The target was the acyl carrier protein AcpXL from Pseudomonadota: MSTTFDKVAKIIADTSEIDIDTITPESHTIDDLGIDSLDFLDIVFAIDKEFGIKVPLEKWTQEVNDGKASTDDYFVMKNLCAKIDALVAAKTA

The starting binder was an antibody Fv: VH: QVQLVQSGAEVKKPGASVKVSCKASGYTFTNHKINWMRQAPGQGLEWMGWINPKNGETTYADKFQGRVTFTLDTSISTAYMELSRLRSDDTAVYYCARVSPSTDALHYWGQGTLVTVSS VL: DVVMTQSPLSLPVTLGQPASISCRSSQSVVGFLGFITLHWYLQKPGQSPQLLIYLVAQRASGVPDRFSGSGSGTDFTLKISRVEAEDVGVYYCMQYSQGLYTFGQGTKLEIK

The predicted pose of the binder on its target:
Amino acid sequence: MSTTFDKVAKIIADTSEIDIDTITPESHTIDDLGIDSLDFLDIVFAIDKEFGIKVPLEKWTQEVNDGKASTDDYFVMKNLCAKIDALVAAKTA
Amino acid sequence: QVQLVQSGAEVKKPGASVKVSCKASGYTFTNHKINWMRQAPGQGLEWMGWINPKNGETTYADKFQGRVTFTLDTSISTAYMELSRLRSDDTAVYYCARVSPSTDALHYWGQGTLVTVSS
Amino acid sequence: DVVMTQSPLSLPVTLGQPASISCRSSQSVVGFLGFITLHWYLQKPGQSPQLLIYLVAQRASGVPDRFSGSGSGTDFTLKISRVEAEDVGVYYCMQYSQGLYTFGQGTKLEIK
Repeated sequence: MSTTFDKVAKIIADTSEIDIDTITPESHTIDDLGIDSLDFLDIVFAIDKEFGIKVPLEKWTQEVNDGKASTDDYFVMKNLCAKIDALVAAKTA
Repeated sequence: QVQLVQSGAEVKKPGASVKVSCKASGYTFTNHKINWMRQAPGQGLEWMGWINPKNGETTYADKFQGRVTFTLDTSISTAYMELSRLRSDDTAVYYCARVSPSTDALHYWGQGTLVTVSS
Repeated sequence: DVVMTQSPLSLPVTLGQPASISCRSSQSVVGFLGFITLHWYLQKPGQSPQLLIYLVAQRASGVPDRFSGSGSGTDFTLKISRVEAEDVGVYYCMQYSQGLYTFGQGTKLEIK
């Protein structure tokens, strides 16, 4: 069974033509991997489709703008994957 | 360990050109835009524009359009700013800075290059 | 074009007292993924500017927690809860939107 990390890493590598071997749990998807905003939106769309969820980007950006979260909470791979897992769990509950 | 090291001070006559270098180290040069700013003596910071090393795209602030050119040498991880038709009011410290793409903040700055334009 | 207006431009402050700097944008400043791309820099005497606060409220690495940022819409504030001698310098707000950066005029903080 592939993990959330494995699936998200594959999505990123396919969408942005990034070597999947350079992606680690500690990778910042934008600053470390060089993903631009258009690629990131495509990645989010692919995540929505792969996991059958809706990533709440507006809510996440509002939390950062309000000082309630940092960008690392959403863009570091391990944290992103944990957020996706929580969204999947909430959908199937 | 990200570093931006700029070329040394320059003294120029009005009408000349100056080319300032900004050598980057400690990161993948093509992943981050380079911004150029200047600061005249006793004055505030002024944005001049940026260059994207990934594709060579540039944006210039309106004030400098037609007088400034940004270039790159990716083989040595270096960005250049050239300002032409210099005037005395171009006397300033010129800075390069690296963009953090997730925030668009300028986290790392060069040490500055003093350009003095005097007759 | 976005205009950034700081006030005050000169801020004499007594050591140990709070300080507050206002920055207003002429229009909404929204960057990558909808973040409010409003940042604060400190330029200490004789130094390059250094990032202090990014994205309105996020402290840069190594910045003491006596510095805080807040704001919404077009009105933003940098606060120092207790001014120390090392806080002397010029504070700039900066915005990014639609490919363009704009600095405020700067606020010179001095110990009186």

Binder residues carry H: or L: for the heavy or light chain, numbered sequentially along each, and target residues have no prefix. All structures and effects described here came from computation, not from experiment.

The site spanned a target loop around I30 and D31, and helical surfaces including F40, L41, T61, V64, N65 and F75. In CDR-L1, L:F32 rested on S37, L:L33 on F40 and L41, and L:F35 on T61, V64, T71 and F75, while the backbones of L:G34 and L:I36 hydrogen-bonded to N65. CDR-L2 reached V64 and A69. On the heavy chain, H:S102 of CDR-H3 lay against I30 and bonded to D31, and H:N31 and H:K54 met G34.

The first variant, L:F35N, came out far behind the starting design in the prediction. The phenylalanine had covered a largely nonpolar patch around V64 and F75, which a small polar amide probably suited poorly. The variant could not be placed reliably on the target, so its contacts were unknown.

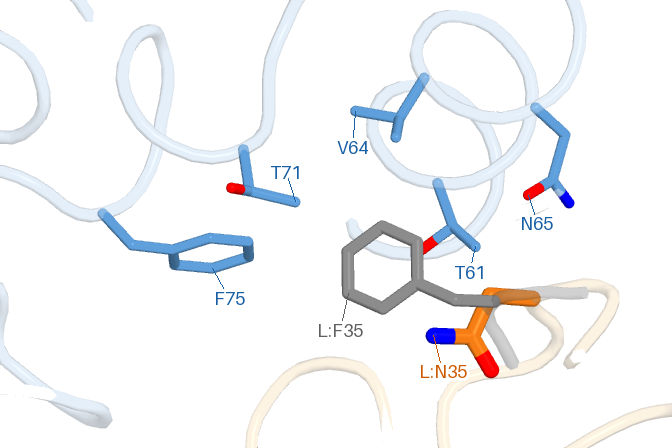
L:F35N with T61, V64, N65, T71 and F75, showing the old side chain in gray, the new one in orange and target residues in blue. Here and below, any dashes link polar atoms that lie close in one sampled model; the discussion ignores those that don't recur across predictions.

Together, L:L33H, L:G34Q and L:F35Q were strongly disfavored by the calculation, and again no dependable complex emerged. Polar groups replaced both the leucine on F40 and L41 and the ring on V64 and F75. Lost hydrophobic contact was a likely cause, though the swaps could not be judged separately.

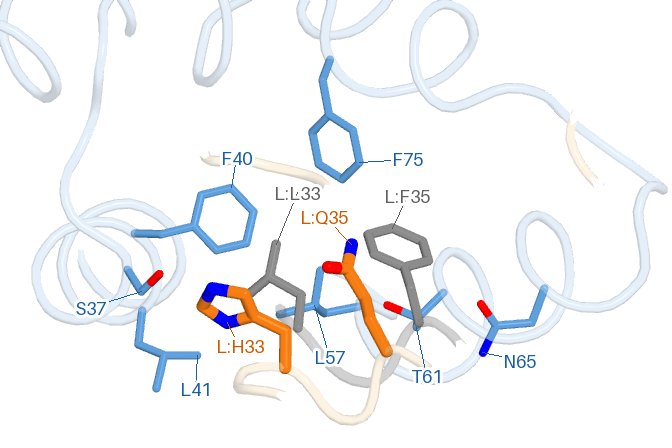
L:L33H and L:F35Q with S37, F40, L41, L57, T61, N65 and F75.

H:N31L, in CDR-H1, was predicted to boost binding and became the current lead. The asparagine had leaned on G34, whereas the leucine only brushed the stretch from D31 to G34. Elsewhere, H:S102 gained contact with F75 and the L:L33 backbone bonded to T61, while H:K54 lost its bond to G34. The benefit may have come from these adjustments more than from the leucine's own contacts.

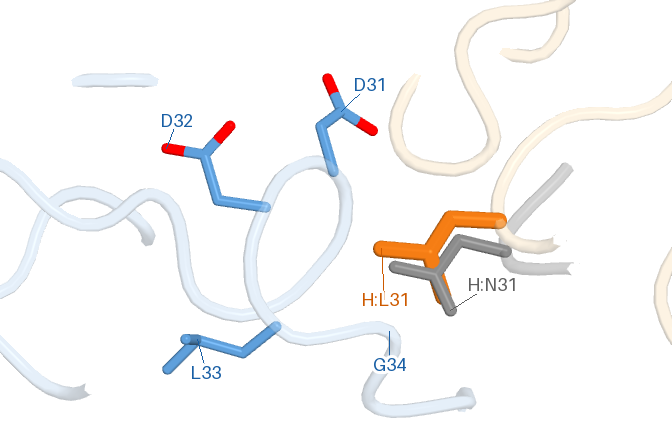
H:N31L beside D31, D32, L33 and G34.

With L:I36T, the framework swap L:Y54S and L:A57S, the prediction stayed about level, and the lead was kept. Threonine preserved the backbone bond to N65 and exchanged packing there for a side-chain hydrogen bond. L:S54 lost a faint contact with T71, L:S57 grazed V64 and G67, and L:Q58 switched its backbone partners from V64 and A69 to T71. These trades apparently balanced out.

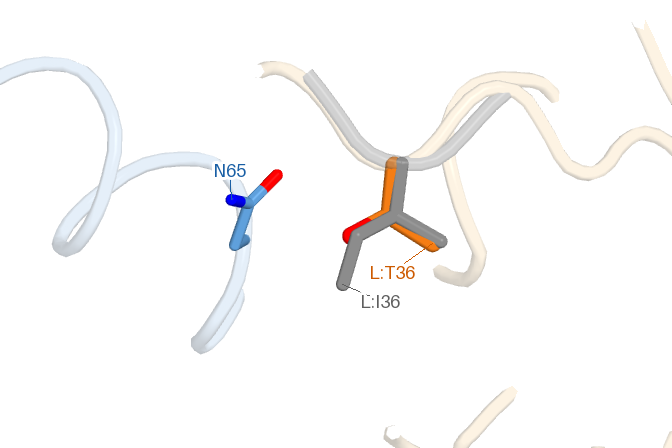
L:I36T beside N65.

The modelled interaction got weaker with H:P101Y in CDR-H3. Proline had skimmed I30 and D31, while tyrosine lay against D36. CDR-L1 gained contacts with S37, L38 and L41, but L:F32 left I30 and L:L33 lost its bond to T61. Proline restricts the backbone, so it may have helped maintain a loop shape that suited the site.

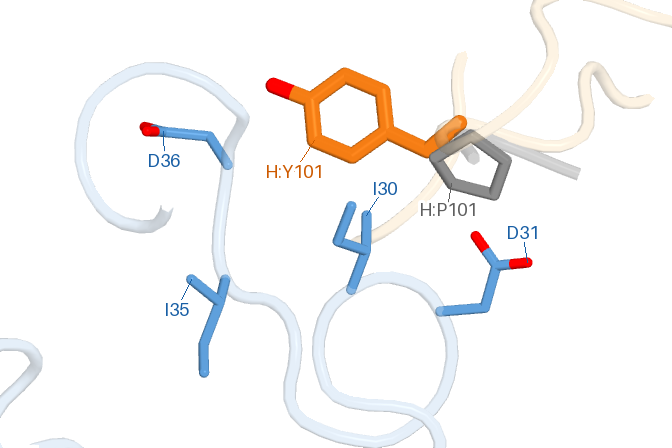
H:P101Y with I30, D31, I35 and D36.

A variant combining H:T28N, H:N52K and L:Q58N was expected to reduce affinity. Neither heavy-chain position, in CDR-H1 and CDR-H2 respectively, made lasting contact with the target before or after. In CDR-L2, the shorter amide of L:N58 kept the bond to the V64 backbone but lost the one to A69.

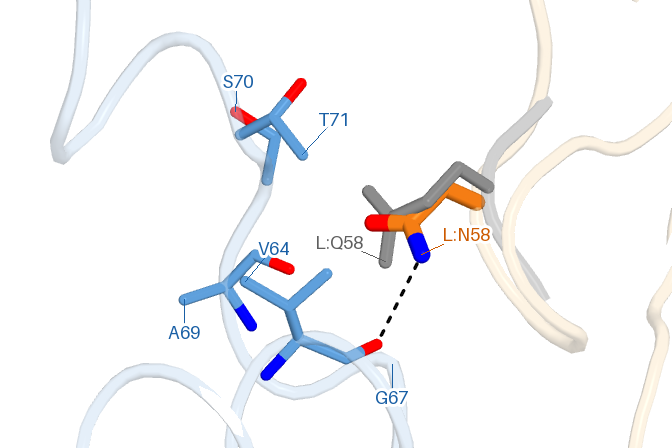
L:Q58N with V64, G67, A69, S70 and T71.

L:Q58N alone left predicted binding essentially unchanged and was not adopted at this point. It again kept the V64 bond and gave up A69. That loss therefore seemed cheap, suggesting that the previous setback involved the heavy-chain swaps, although their contacts did not show how.

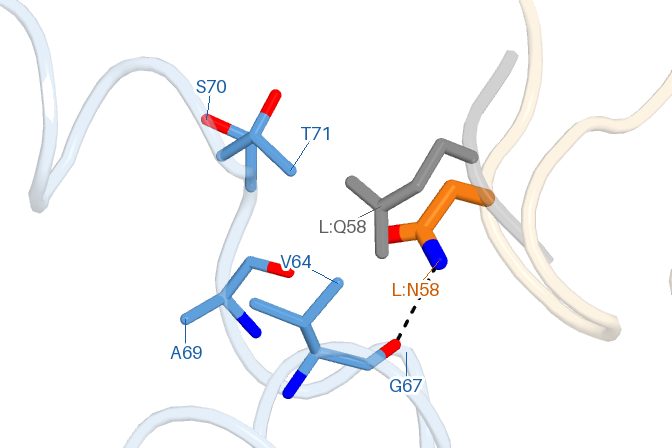
The single swap L:Q58N with V64, G67, A69, S70 and T71.

The calculation disfavored the combination of H:S102Y, L:G34Y and L:A57V. H:Y102 spread across I30, I35, D36, S37 and F40 but lacked the serine's hydrogen bonds to D31. L:Y34 added contact with E58 while still bonding to N65, and L:V57 made only glancing contacts. The binder shifted, giving H:K54 salt bridges with D36 and D39 but separating H:H32 from D31. Losing the hold on D31 may have outweighed the gains.

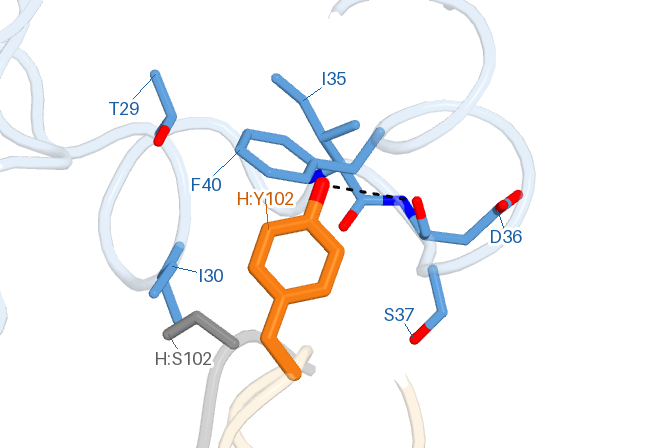
H:S102Y with T29, I30, I35, D36, S37 and F40, the old binder superimposed on the new pose.

Next came H:K54S, L:V30L and L:G34R, which came out ahead in the prediction and joined H:N31L in the current lead. H:S54, in CDR-H2, gave up a slight touch on G34. In CDR-L1, position L:30 stayed off the target, and L:R34 made the same backbone bond to N65 as glycine had. The contacts did not explain the gain.

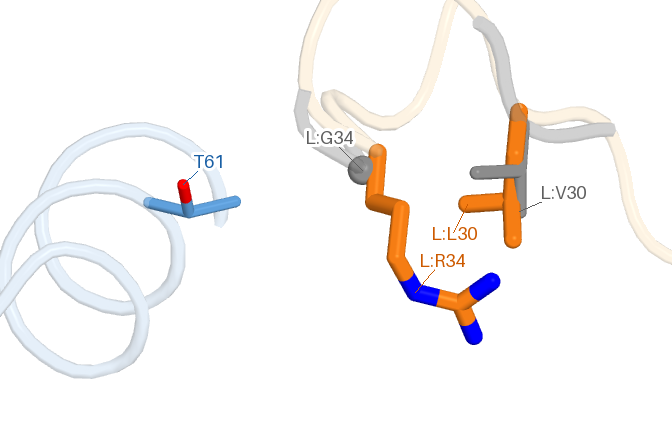
L:G34R and L:V30L with T61.

L:F35Y, L:Y54G and L:L55K were predicted to diminish binding sharply, and they yielded no trustworthy placement. The swaps added a hydroxyl to the ring facing V64 and F75, removed a framework ring near T71, and introduced a charge near V64. Any of these could have disturbed this mostly nonpolar region.

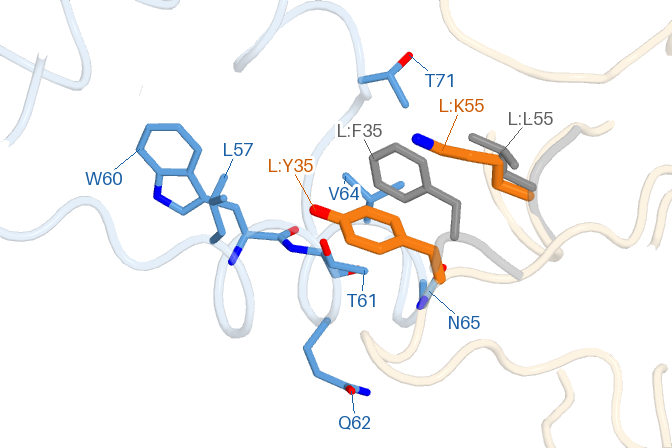
L:F35Y and L:L55K with L57, W60, T61, Q62, V64, N65 and T71, the variant superimposed on the earlier design's pose.

L:Q58N was then tried on the updated lead, where it was favored by the calculation and carried forward. Asparagine kept the bond to the V64 backbone and let go of A69 and S70. L:L55 settled against V64 and bonded to N65 through its backbone, while L:R34 lost its N65 bond and L:F35 left T71. The shorter side chain may have let CDR-L2 sit closer. Since the same swap had been neutral earlier, its value evidently depended on the rest of the sequence.

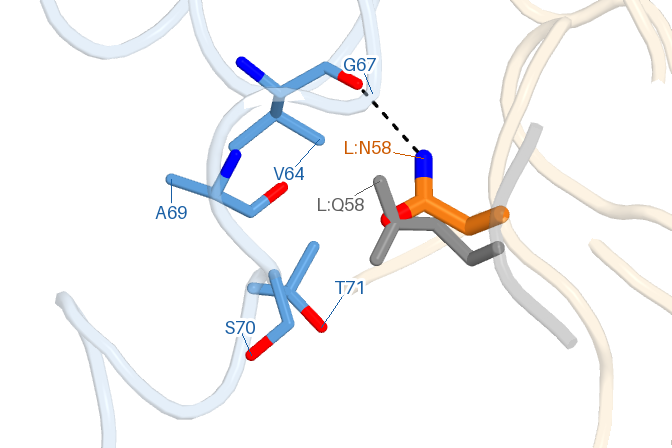
L:Q58N beside V64, G67, A69, S70 and T71.

With L:T37Q in CDR-L1, the modelled interaction got much weaker. Neither residue made steady contact with the target, but the backbone bond from L:L55 to N65 disappeared. Perhaps the compact, branched threonine supported the neighboring loops, though the contacts hardly accounted for so large an effect.

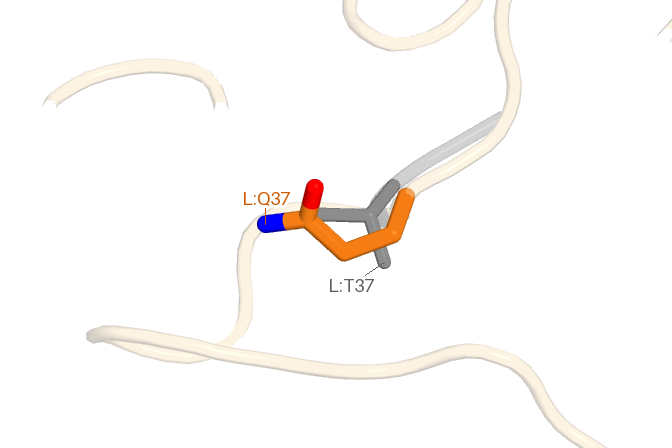
L:T37Q, with no target residue near enough to draw.

H:P101G, L:V56I and L:N58S together came out far behind in the prediction. Each made a new contact: glycine bonded to the D31 backbone, isoleucine pressed against N65, and serine bonded to T71 in place of V64. However, the binder shifted, and H:H32 and H:S102 lost their bonds to D31. New bonds, including one from H:S100 to D31, apparently did not compensate.

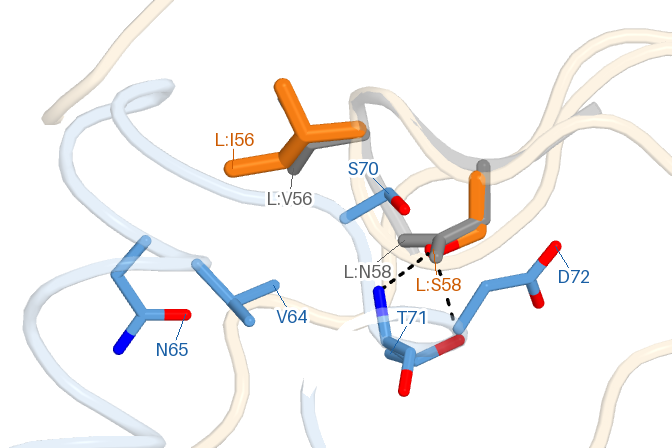
L:N58S and L:V56I with V64, N65, S70, T71 and D72, the old binder superimposed on the new pose.

The set of L:F35S, L:I36Y and L:N58E was expected to reduce affinity greatly. It removed the ring from T61, V64 and F75, enlarged the residue against N65, and replaced the amide bonded to V64 with a carboxylate, which cannot donate a hydrogen bond. No reliable binding arrangement was found, and the blame could not be divided.

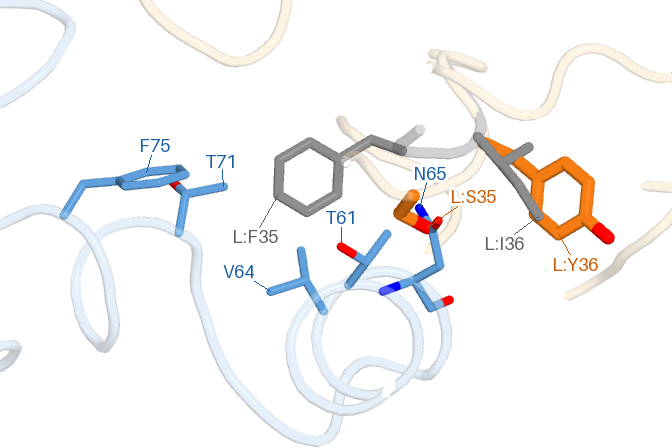
L:F35S and L:I36Y with T61, V64, N65, T71 and F75, the variant superimposed on the earlier design's pose.

Another variant carried H:S102M, L:F35L and L:N58D, and the calculation strongly disfavored it. Methionine reached I30, I35, S37 and F40 but made no bonds to D31. Leucine kept T61 and V64 but missed F75, and aspartate turned from V64 to S70 and T71. As the binder shifted, L:F32 also left I30 and F75 and met F40 and L41. This suggested that hydrophobic contact elsewhere was a poor substitute for engaging D31 and F75.

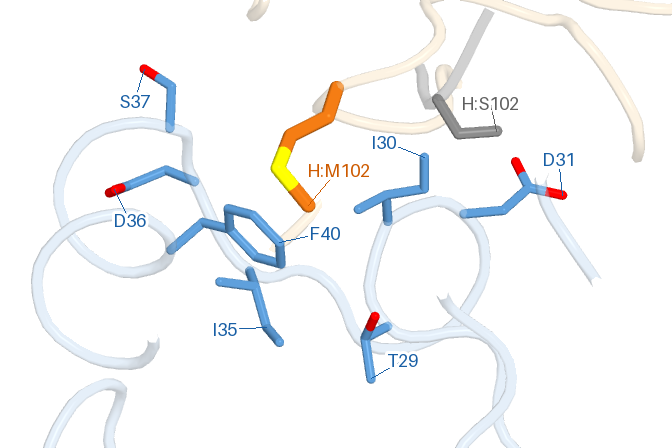
H:S102M with T29, I30, D31, I35, D36, S37 and F40.

The reversal L:R34G was predicted to diminish binding, which isolated a contribution from the arginine in this lead. Arginine had only grazed T61, and glycine grazed T61 and N65. L:F35 regained T71, but L:L55 lost its bond to N65. Arginine may have steadied the loop relative to flexible glycine, or its charge may have suited this acidic target.

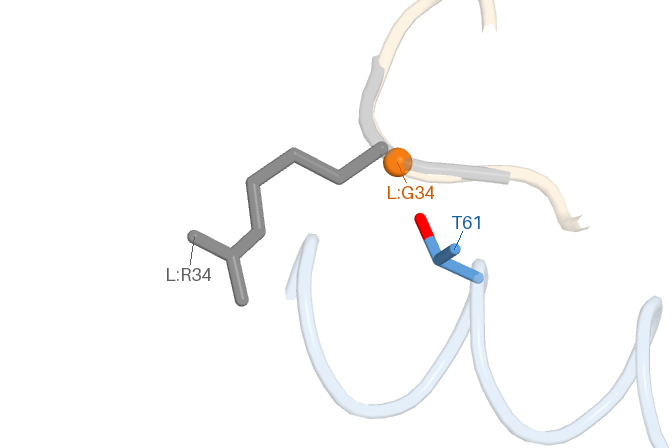
L:R34G beside T61.

H:H107D, in CDR-H3, made the modelled interaction much weaker. Histidine had made no lasting target contact, whereas aspartate put a negative charge near D31. Repulsion was the likely cause, and the L:L55 bond to N65 was also lost. New contacts from H:L31 to G34 and from H:S100 and H:P101 to D31 did not offset this.

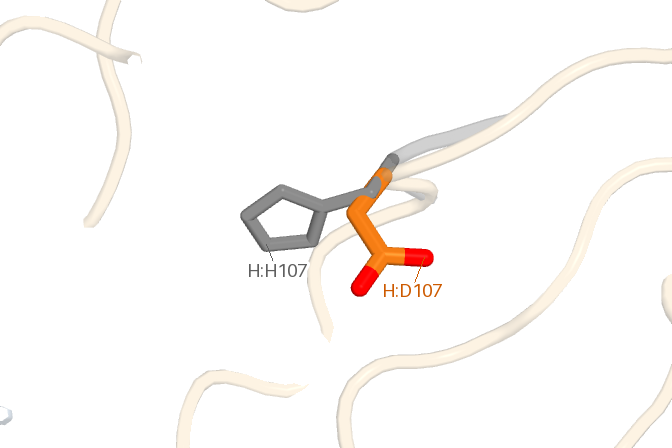
H:H107D, with no target residue near enough to draw.

The best design overall carried H:N31L, H:K54S, L:V30L, L:G34R and L:Q58N. It came out far ahead of the start in the prediction, and its interface was modelled with moderate confidence.

Its sequence was: VH: QVQLVQSGAEVKKPGASVKVSCKASGYTFTLHKINWMRQAPGQGLEWMGWINPSNGETTYADKFQGRVTFTLDTSISTAYMELSRLRSDDTAVYYCARVSPSTDALHYWGQGTLVTVSS VL: DVVMTQSPLSLPVTLGQPASISCRSSQSVLGFLRFITLHWYLQKPGQSPQLLIYLVANRASGVPDRFSGSGSGTDFTLKISRVEAEDVGVYYCMQYSQGLYTFGQGTKLEIK

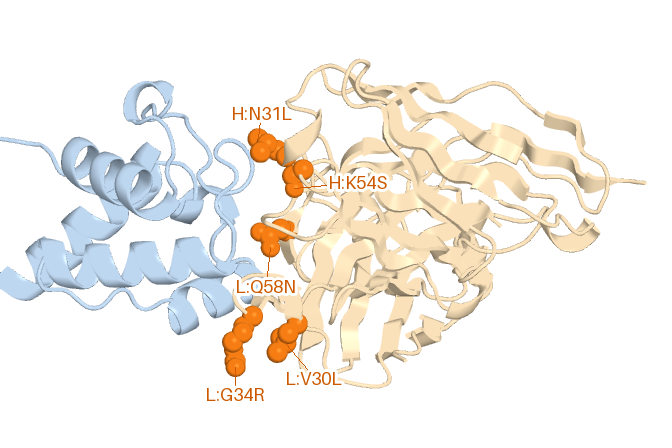
The final complex, with the target in pale blue, the binder in pale orange and side chains that differ from the start as orange spheres.

Against this target, the predictions favored a hydrophobic CDR-L1, with L:F32, L:L33 and L:F35 gathered around F75 and reaching I30, F40, L41 and V64. Every variant that replaced L:F35 fell far behind, although only asparagine was tested alone. Hydrogen bonds flanked this patch. On one side, H:H32 and the small, polar H:S102 held D31. On the other, the backbones of L:I36 and L:L55 held N65, and a short neutral amide at L:58 bonded to the V64 backbone.

At the edges, the calculations preferred leucine at H:31, proline at H:101, arginine at L:34 and threonine at L:37, despite their limited or absent target contact. They argued against polar replacements in the hydrophobic patch, negative charge near D31 and, on the evidence of combined swaps only, bulky side chains at H:102 that gained surface contact at the expense of the bonds to D31.